# Mutating a minibinder against a Streptomyces STAS domain

The starting design was a 77-residue minibinder that laid two helices against a STAS domain-containing protein from Streptomyces.

Target sequence: MPWRSQAHVHIRREQGALVVTAHGDFDADEGDLLPAACNEADQQALPVTVLDLSGVTFGDSSFLDALLRARLVHHAAGRRLVLVGPLQQAVITLLTVTRVLEHFDIADTLEQALGGEPPPRRDGVGVGPGDGAPPP

Starting binder sequence: SNLTPEQFLARSRGILRNAFGFMVEIGISEKDLKKIAKFFQKQYADRIRKYAPPEVVPDLIKRANKLILDVMKGAMQ

The predicted pose of the binder on its target:
Amino acid sequence: MPWRSQAHVHIRREQGALVVTAHGDFDADEGDLLPAACNEADQQALPVTVLDLSGVTFGDSSFLDALLRARLVHHAAGRRLVLVGPLQQAVITLLTVTRVLEHFDIADTLEQALGGEPPPRRDGVGVGPGDGAPPP
Amino acid sequence: SNLTPEQFLARSRGILRNAFGFMVEIGISEKDLKKIAKFFQKQYADRIRKYAPPEVVPDLIKRANKLILDVMKGAMQ
């Protein structure tokens, strides 16, 4: 397929967290944009990574794969991964249809994500009896 | 940067194996996995219609549909 999507990913540090901001349609084979950002998060080993997905207009299975791999790596390292919304409808649909939404820690704002307090939602980080992370 | 149909399907196989593997691991039922497979089939068809040359679209959609079902079944053993 000859096209690159209009997707962009930007990385910065903020308040001791790595903030990964994604924009655009993740509907072509750019499966390495988010994985590369998540590899950078691993290299920096900060205690919190924030994925700001509020600018994502569409995500396909490769976008989902990148999120799931990021989740796995953060869980194994004992680091917190937080998705920041508000999530747009196509992303909500992807995550709900695939039944994975409840397995992510989601904050409504960057400030909430950096504060580390996700009540009253069921936390998506740490050990839960009904929602274990995939084993390595 | 440009993928042939074969490269596209090969990369898609790895992506789909990871997604379905996770879903099986967290206990998603076979019934729900079949619904998710249909959802992926629609996404792949839309993506193929958008980006692929028109002459390869029907065959590539058929191949993607089969790939998605094969990967789902493989994940369930």

The binder's first helix set Ile15 and Asn18 against the target's Asp65, and Phe22 among the target's Leu68, Arg71, Val100 and His103. Its second helix brought Ile36, Phe39 and Phe40 to the surface around the target's Thr98, then ran toward the acidic loops carrying the target's Asp27, Asp29 and Asp60.

All structures and effects on binding described here were computed by a structure prediction model, and none was measured at the bench. Each mutant was built on the running best and compared with it.

## Ile28Val and Arg47Gln

Ile28Val with Arg47Gln was predicted to strengthen binding, and both mutations were carried forward. In the binder's loop, valine kept isoleucine's contact with the target's Arg99. On the second helix, Gln47 traded arginine's salt bridges to the target's Asp29 and Asp60 for a hydrogen bond to Asp60, while the binder's Tyr44 settled against the target's Ser61. These contacts did not readily explain the gain.

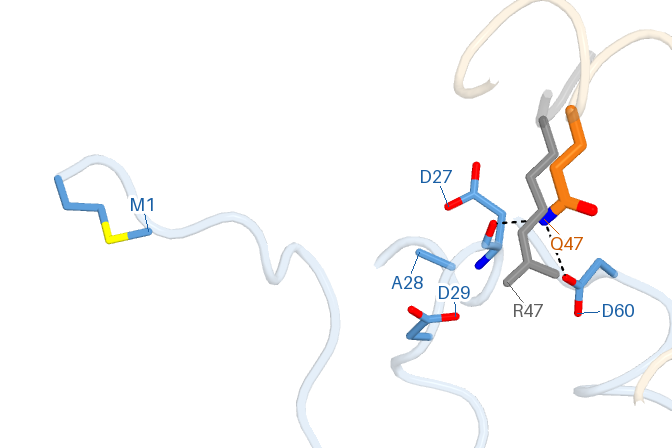
Arg47Gln near the target's Asp27, Asp29 and Asp60, with the old side chain gray, the new one orange and target residues blue. Only one of the repeated predictions is pictured each time, with dashes for its possible hydrogen bonds; the discussion ignores those that don't recur across predictions.

## Arg11Val and Ile15Val

The mutant carrying Arg11Val and Ile15Val scored below the running best. Both lay on the first helix, where Val11 gave up a salt bridge to the target's Asp32, and the shorter Val15 kept the target's Ser61 and Asp65 but no longer reached Ser62. Either loss could have been responsible.

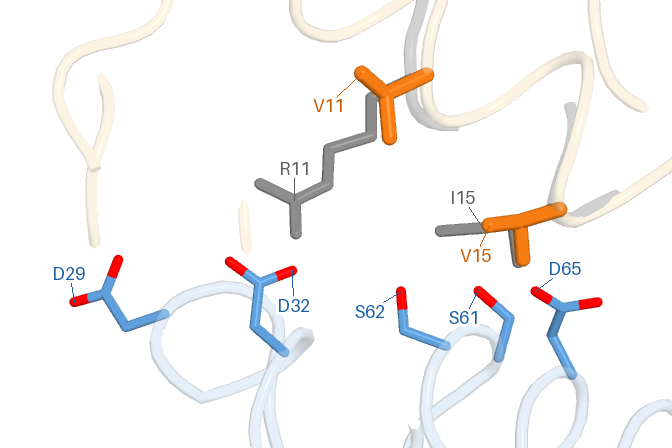
Arg11Val and Ile15Val with the target's Asp32, Ser61, Ser62 and Asp65.

## Arg11Tyr and Phe22Val

Together, Arg11Tyr and Phe22Val were predicted to be very harmful. The binder could not be placed reliably, so its new contacts were unknown. Tyrosine lacks the charge to pair with the target's Asp32, and valine was probably too small to replace a ring spanning the target's Leu68, Arg71, Val100 and His103.

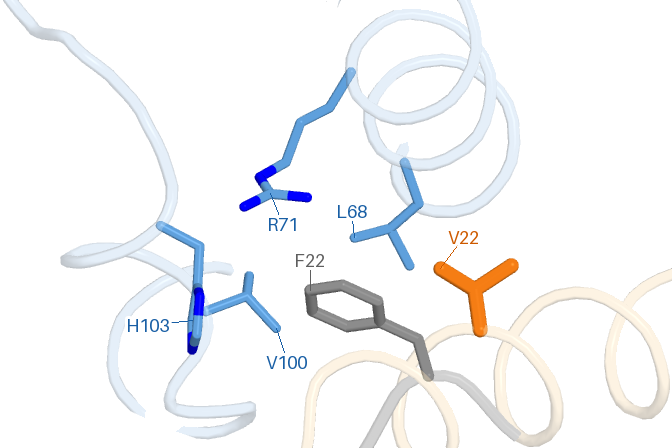
Phe22Val with the target's Leu68, Arg71, Val100 and His103.

## Met23Lys and Ile26Val

Met23Lys and Ile26Val were predicted to destabilize the complex severely. Yet Lys23 still lay against the target's Thr98, and Val26 against its His103. The cost may have come from partly burying a charge where a nonpolar methionine had been, though the contacts alone did not account for it.

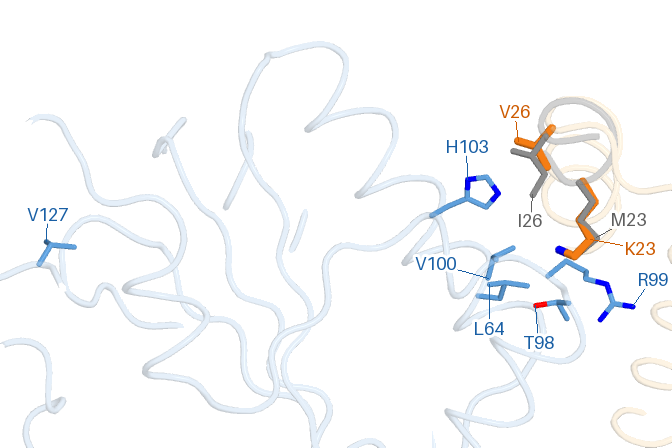
Met23Lys and Ile26Val beside the target's Leu64, Thr98 and His103.

## Asp46Glu and Gln47Gly

Asp46Glu with Gln47Gly was predicted to be harmless, and the running best stood. Position 46 on the second helix had no lasting target contact with either acid. Glycine removed the hydrogen bond from the binder's Gln47 to the target's Asp60, which suggested that this bond contributed little.

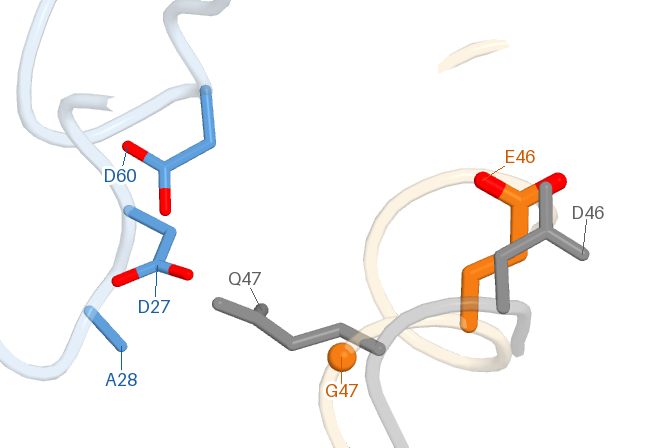
Asp46Glu and Gln47Gly with the target's Asp27, Ala28 and Asp60.

## Phe39Val and Tyr44Leu

Combining Phe39Val and Tyr44Leu was predicted to weaken binding greatly. The binder's Phe39 had covered the target's Thr93, Leu94 and Val97, whereas valine only grazed Val97. Leu44, lacking tyrosine's reach and hydroxyl, lost both the packing and the hydrogen bond at the target's Ser61. The second helix thus gave up separate footholds at once.

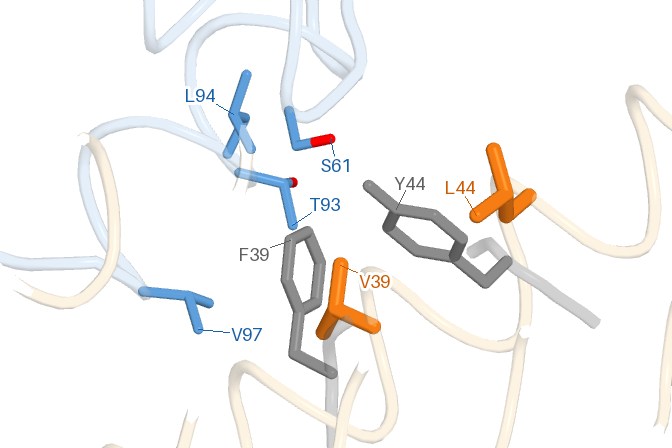
Phe39Val and Tyr44Leu with the target's Ser61, Thr93, Leu94 and Val97.

## Ala10Glu and Met23Ala

With Ala10Glu and Met23Ala, the design scored far below the running best. Position 10 held no steady contact either way, but Ala23 lost methionine's hold on the target's Thr98 and only brushed its Leu68. The binder shifted, breaking the salt bridge from its Arg11 to the target's Asp32 and the hydrogen bond from its Asn18 to the target's Asp65. Methionine's bulk may have helped seat the first helix.

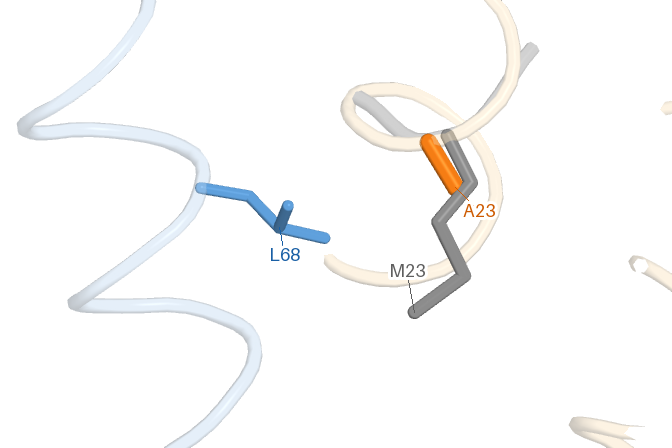
Met23Ala near the target's Leu68, with the old binder laid onto the new pose.

## Ile15Met and Ile26Met

Ile15Met plus Ile26Met was predicted to be strongly destabilizing. Met26 still met the target's His103, but Met15 lost the target's Ser61, and the binder's Asn18, Tyr44 and Gln47 also shed contacts. Flexible methionines may have fitted less snugly than the branched isoleucines, despite being hydrophobic too.

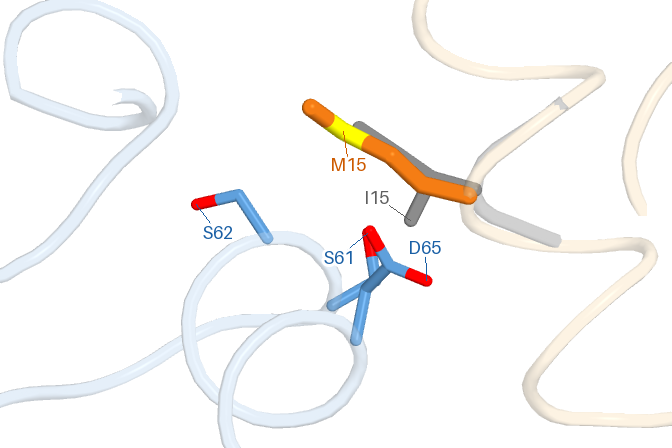
Ile15Met beside the target's Ser61, Ser62 and Asp65.

## Phe22Tyr and Tyr51Ile

The prediction for Phe22Tyr with Tyr51Ile was much weaker binding. Tyr22 stayed against the target's Leu68 and Val100 and hydrogen bonded to Arg71, but lost His103. Ile51 let go of the target's Asp27, and the binder's Gln47 lost its bond to the target's Asp60. The added hydroxyl at position 22 may have suited its site poorly, although the effects were not separated.

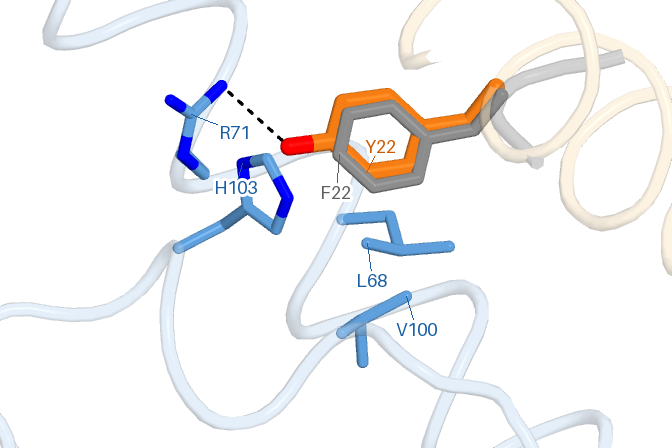
Phe22Tyr among the target's Leu68, Arg71, Val100 and His103.

## Ser1Ala and Leu3Ala

Ser1Ala and Leu3Ala, in the binder's N-terminal loop, were predicted to be harmful. Ser1 had only skimmed the target's Asp29, and neither Leu3 nor the alanines made a persistent target contact. The interface offered no clear explanation.

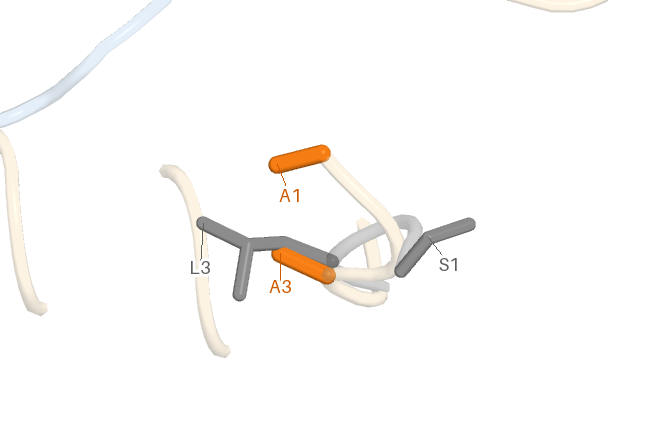
Ser1Ala and Leu3Ala, with the old binder laid onto the new pose and no target residue close enough to draw.

## Asp32Glu and Phe39Val

The Asp32Glu and Phe39Val mutant scored far below the running best. The binder's Glu32 preserved the salt bridge to the target's Arg99, while Val39 lost the target's Thr93, Leu94 and Val97 altogether. Since Phe39Val had now accompanied large drops with different partners, the missing ring was the likelier cause.

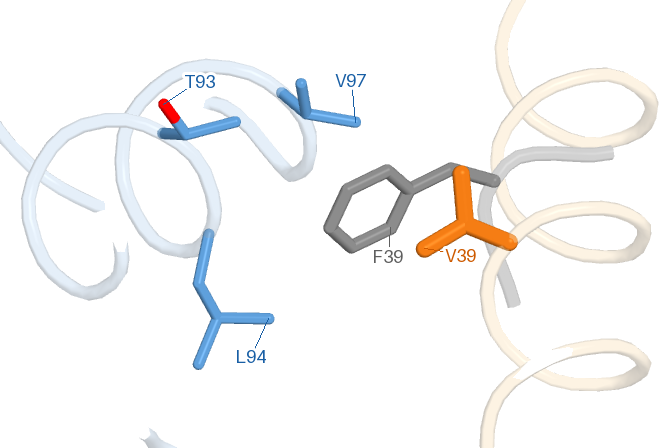
Phe39Val with the target's Thr93, Leu94 and Val97.

## Met23Thr and Ile36His

Met23Thr with Ile36His was predicted to destabilize the complex greatly. No trustworthy arrangement of the two chains emerged. The original side chains had converged on the target's Thr98 from different helices, so making both more polar plausibly disrupted a shared hydrophobic patch.

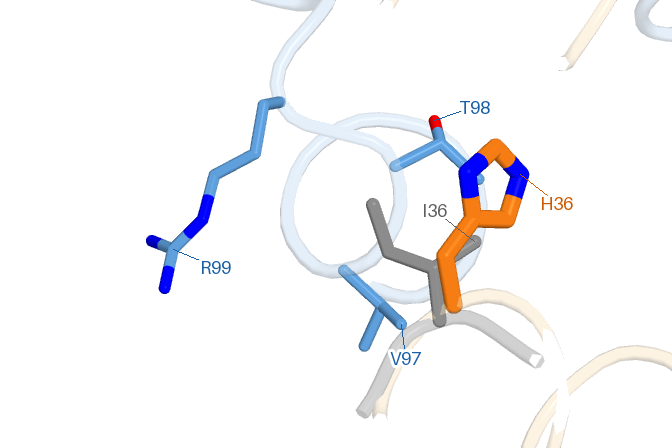
Ile36His with the target's Val97, Thr98 and Arg99.

## Ser1Asn and Tyr51Ser

Ser1Asn and Tyr51Ser scored about level with the running best and were not kept. Asn1 found no stable partner, and Ser51 exchanged tyrosine's packing and hydrogen bond at the target's Asp27 for a glancing contact with Asp29. The binder's Tyr51 therefore looked dispensable, which pointed toward Phe22Tyr as the trouble in its earlier pairing with Tyr51Ile.

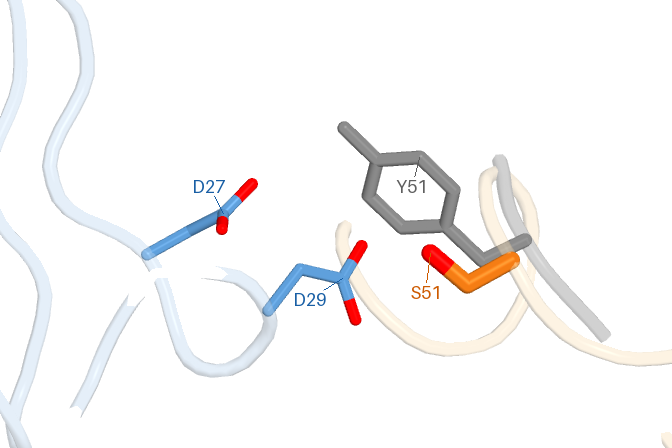
Tyr51Ser near the target's Asp27 and Asp29.

## Ile15Tyr and Ala19Ile

Ile15Tyr with Ala19Ile was predicted to be helpful, and this mutant became the running best. Tyr15 covered the target's Ser61, Ser62 and Asp65, as isoleucine had. One helical turn along, Ala19 had hardly reached the target's Leu64 and Leu68, whereas Ile19 rested against Ser61 and Leu64, probably filling spare space. The binder's Phe40 also gained the target's Leu94, and its Ser1 hydrogen bonded to the target's Asp29, while its Gln47 and Tyr51 lost their hydrogen bonds.

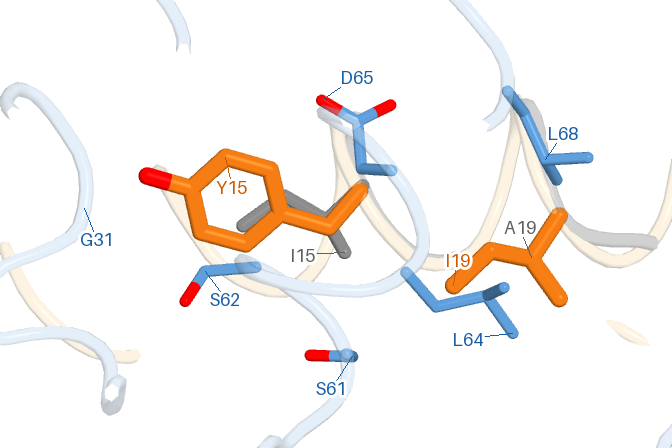
Ile15Tyr and Ala19Ile with the target's Ser61, Ser62, Leu64, Asp65 and Leu68.

## Tyr15Ile and Gln47Leu

Tyr15Ile and Gln47Leu left predicted binding about unchanged, so the running best stood. Ile15 met the same target residues as tyrosine, and Leu47 lay against the target's Asp27 and Asp60 instead of Phe58. This suggested that the retained Ile19 supplied much of the preceding gain, although the change at position 47 prevented a clean test.

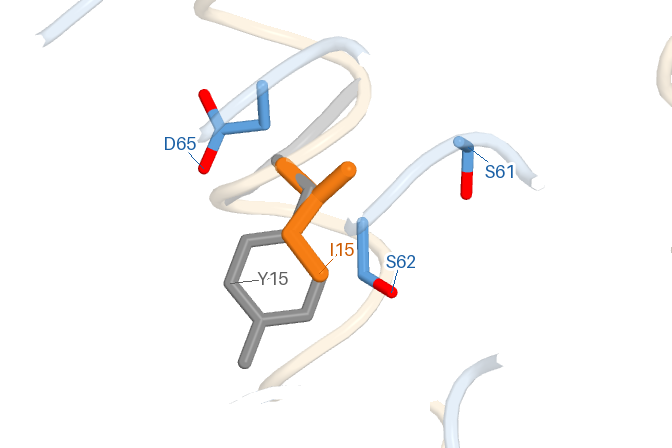
Tyr15Ile beside the target's Ser61, Ser62 and Asp65, with the old binder laid onto the new pose.

## Ser1Ala and Tyr15Asp

Ser1Ala with Tyr15Asp was predicted to weaken binding. Ala1 lost the hydrogen bond to the target's Asp29. Asp15 gained one to the target's Ser62 but placed a negative charge beside its Asp65, and that repulsion may have outweighed the new bond.

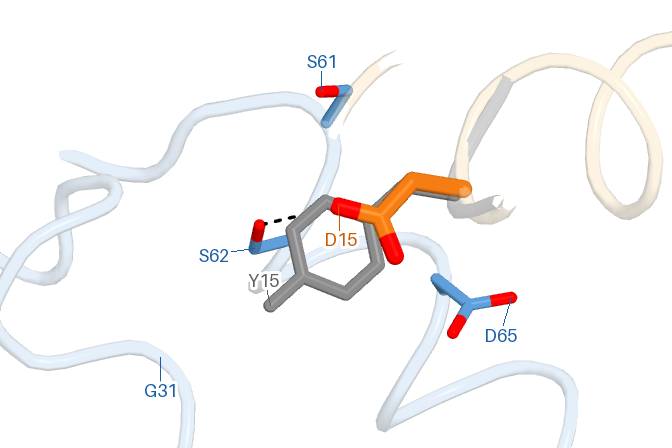
Tyr15Asp with the target's Gly31, Ser61, Ser62 and Asp65.

## The design with Ile15Tyr, Ala19Ile, Ile28Val and Arg47Gln

The overall best design carried Ile15Tyr, Ala19Ile, Ile28Val and Arg47Gln. It scored far above the start, and its interface was predicted with confidence.

Final binder sequence: SNLTPEQFLARSRGYLRNIFGFMVEIGVSEKDLKKIAKFFQKQYADQIRKYAPPEVVPDLIKRANKLILDVMKGAMQ

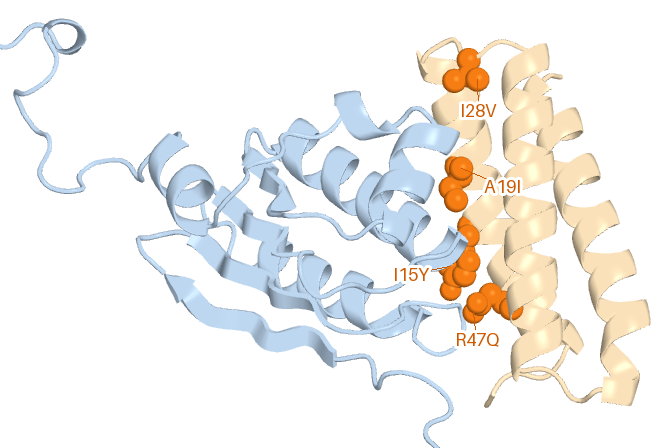
The whole final complex, with the target pale blue, the binder pale orange and side chains that differ from the start as orange spheres.

## What this target wants from a binder

The predictions favored a well-filled hydrophobic center, though paired mutations left each position's role an inference. On the binder, that meant phenylalanine at 22 against the target's Leu68 and Val100, phenylalanine at 39 over its Leu94 and Val97, and isoleucine at 19 against its Leu64. Sizeable nonpolar residues, Met23 and Ile36, covered the target's Thr98. Binder position 15 accepted isoleucine or tyrosine, while mutants with valine, methionine or aspartate there scored lower.

Around this center, the best design kept salt bridges from its Arg11 and Asp32 to the target's Asp32 and Arg99, respectively, and hydrogen bonds from its Asn18 and Tyr44 to the target's Asp65 and Ser61, none tested alone. Binder positions 47 and 51 seemed more permissive, with glutamine, glycine or leucine serving at 47 and serine tolerated at 51.

The predictions argued against shrinking the binder's central phenylalanines, adding a hydroxyl to its Phe22, putting small, polar or charged residues at its position 23, or setting an acid beside the target's Asp65.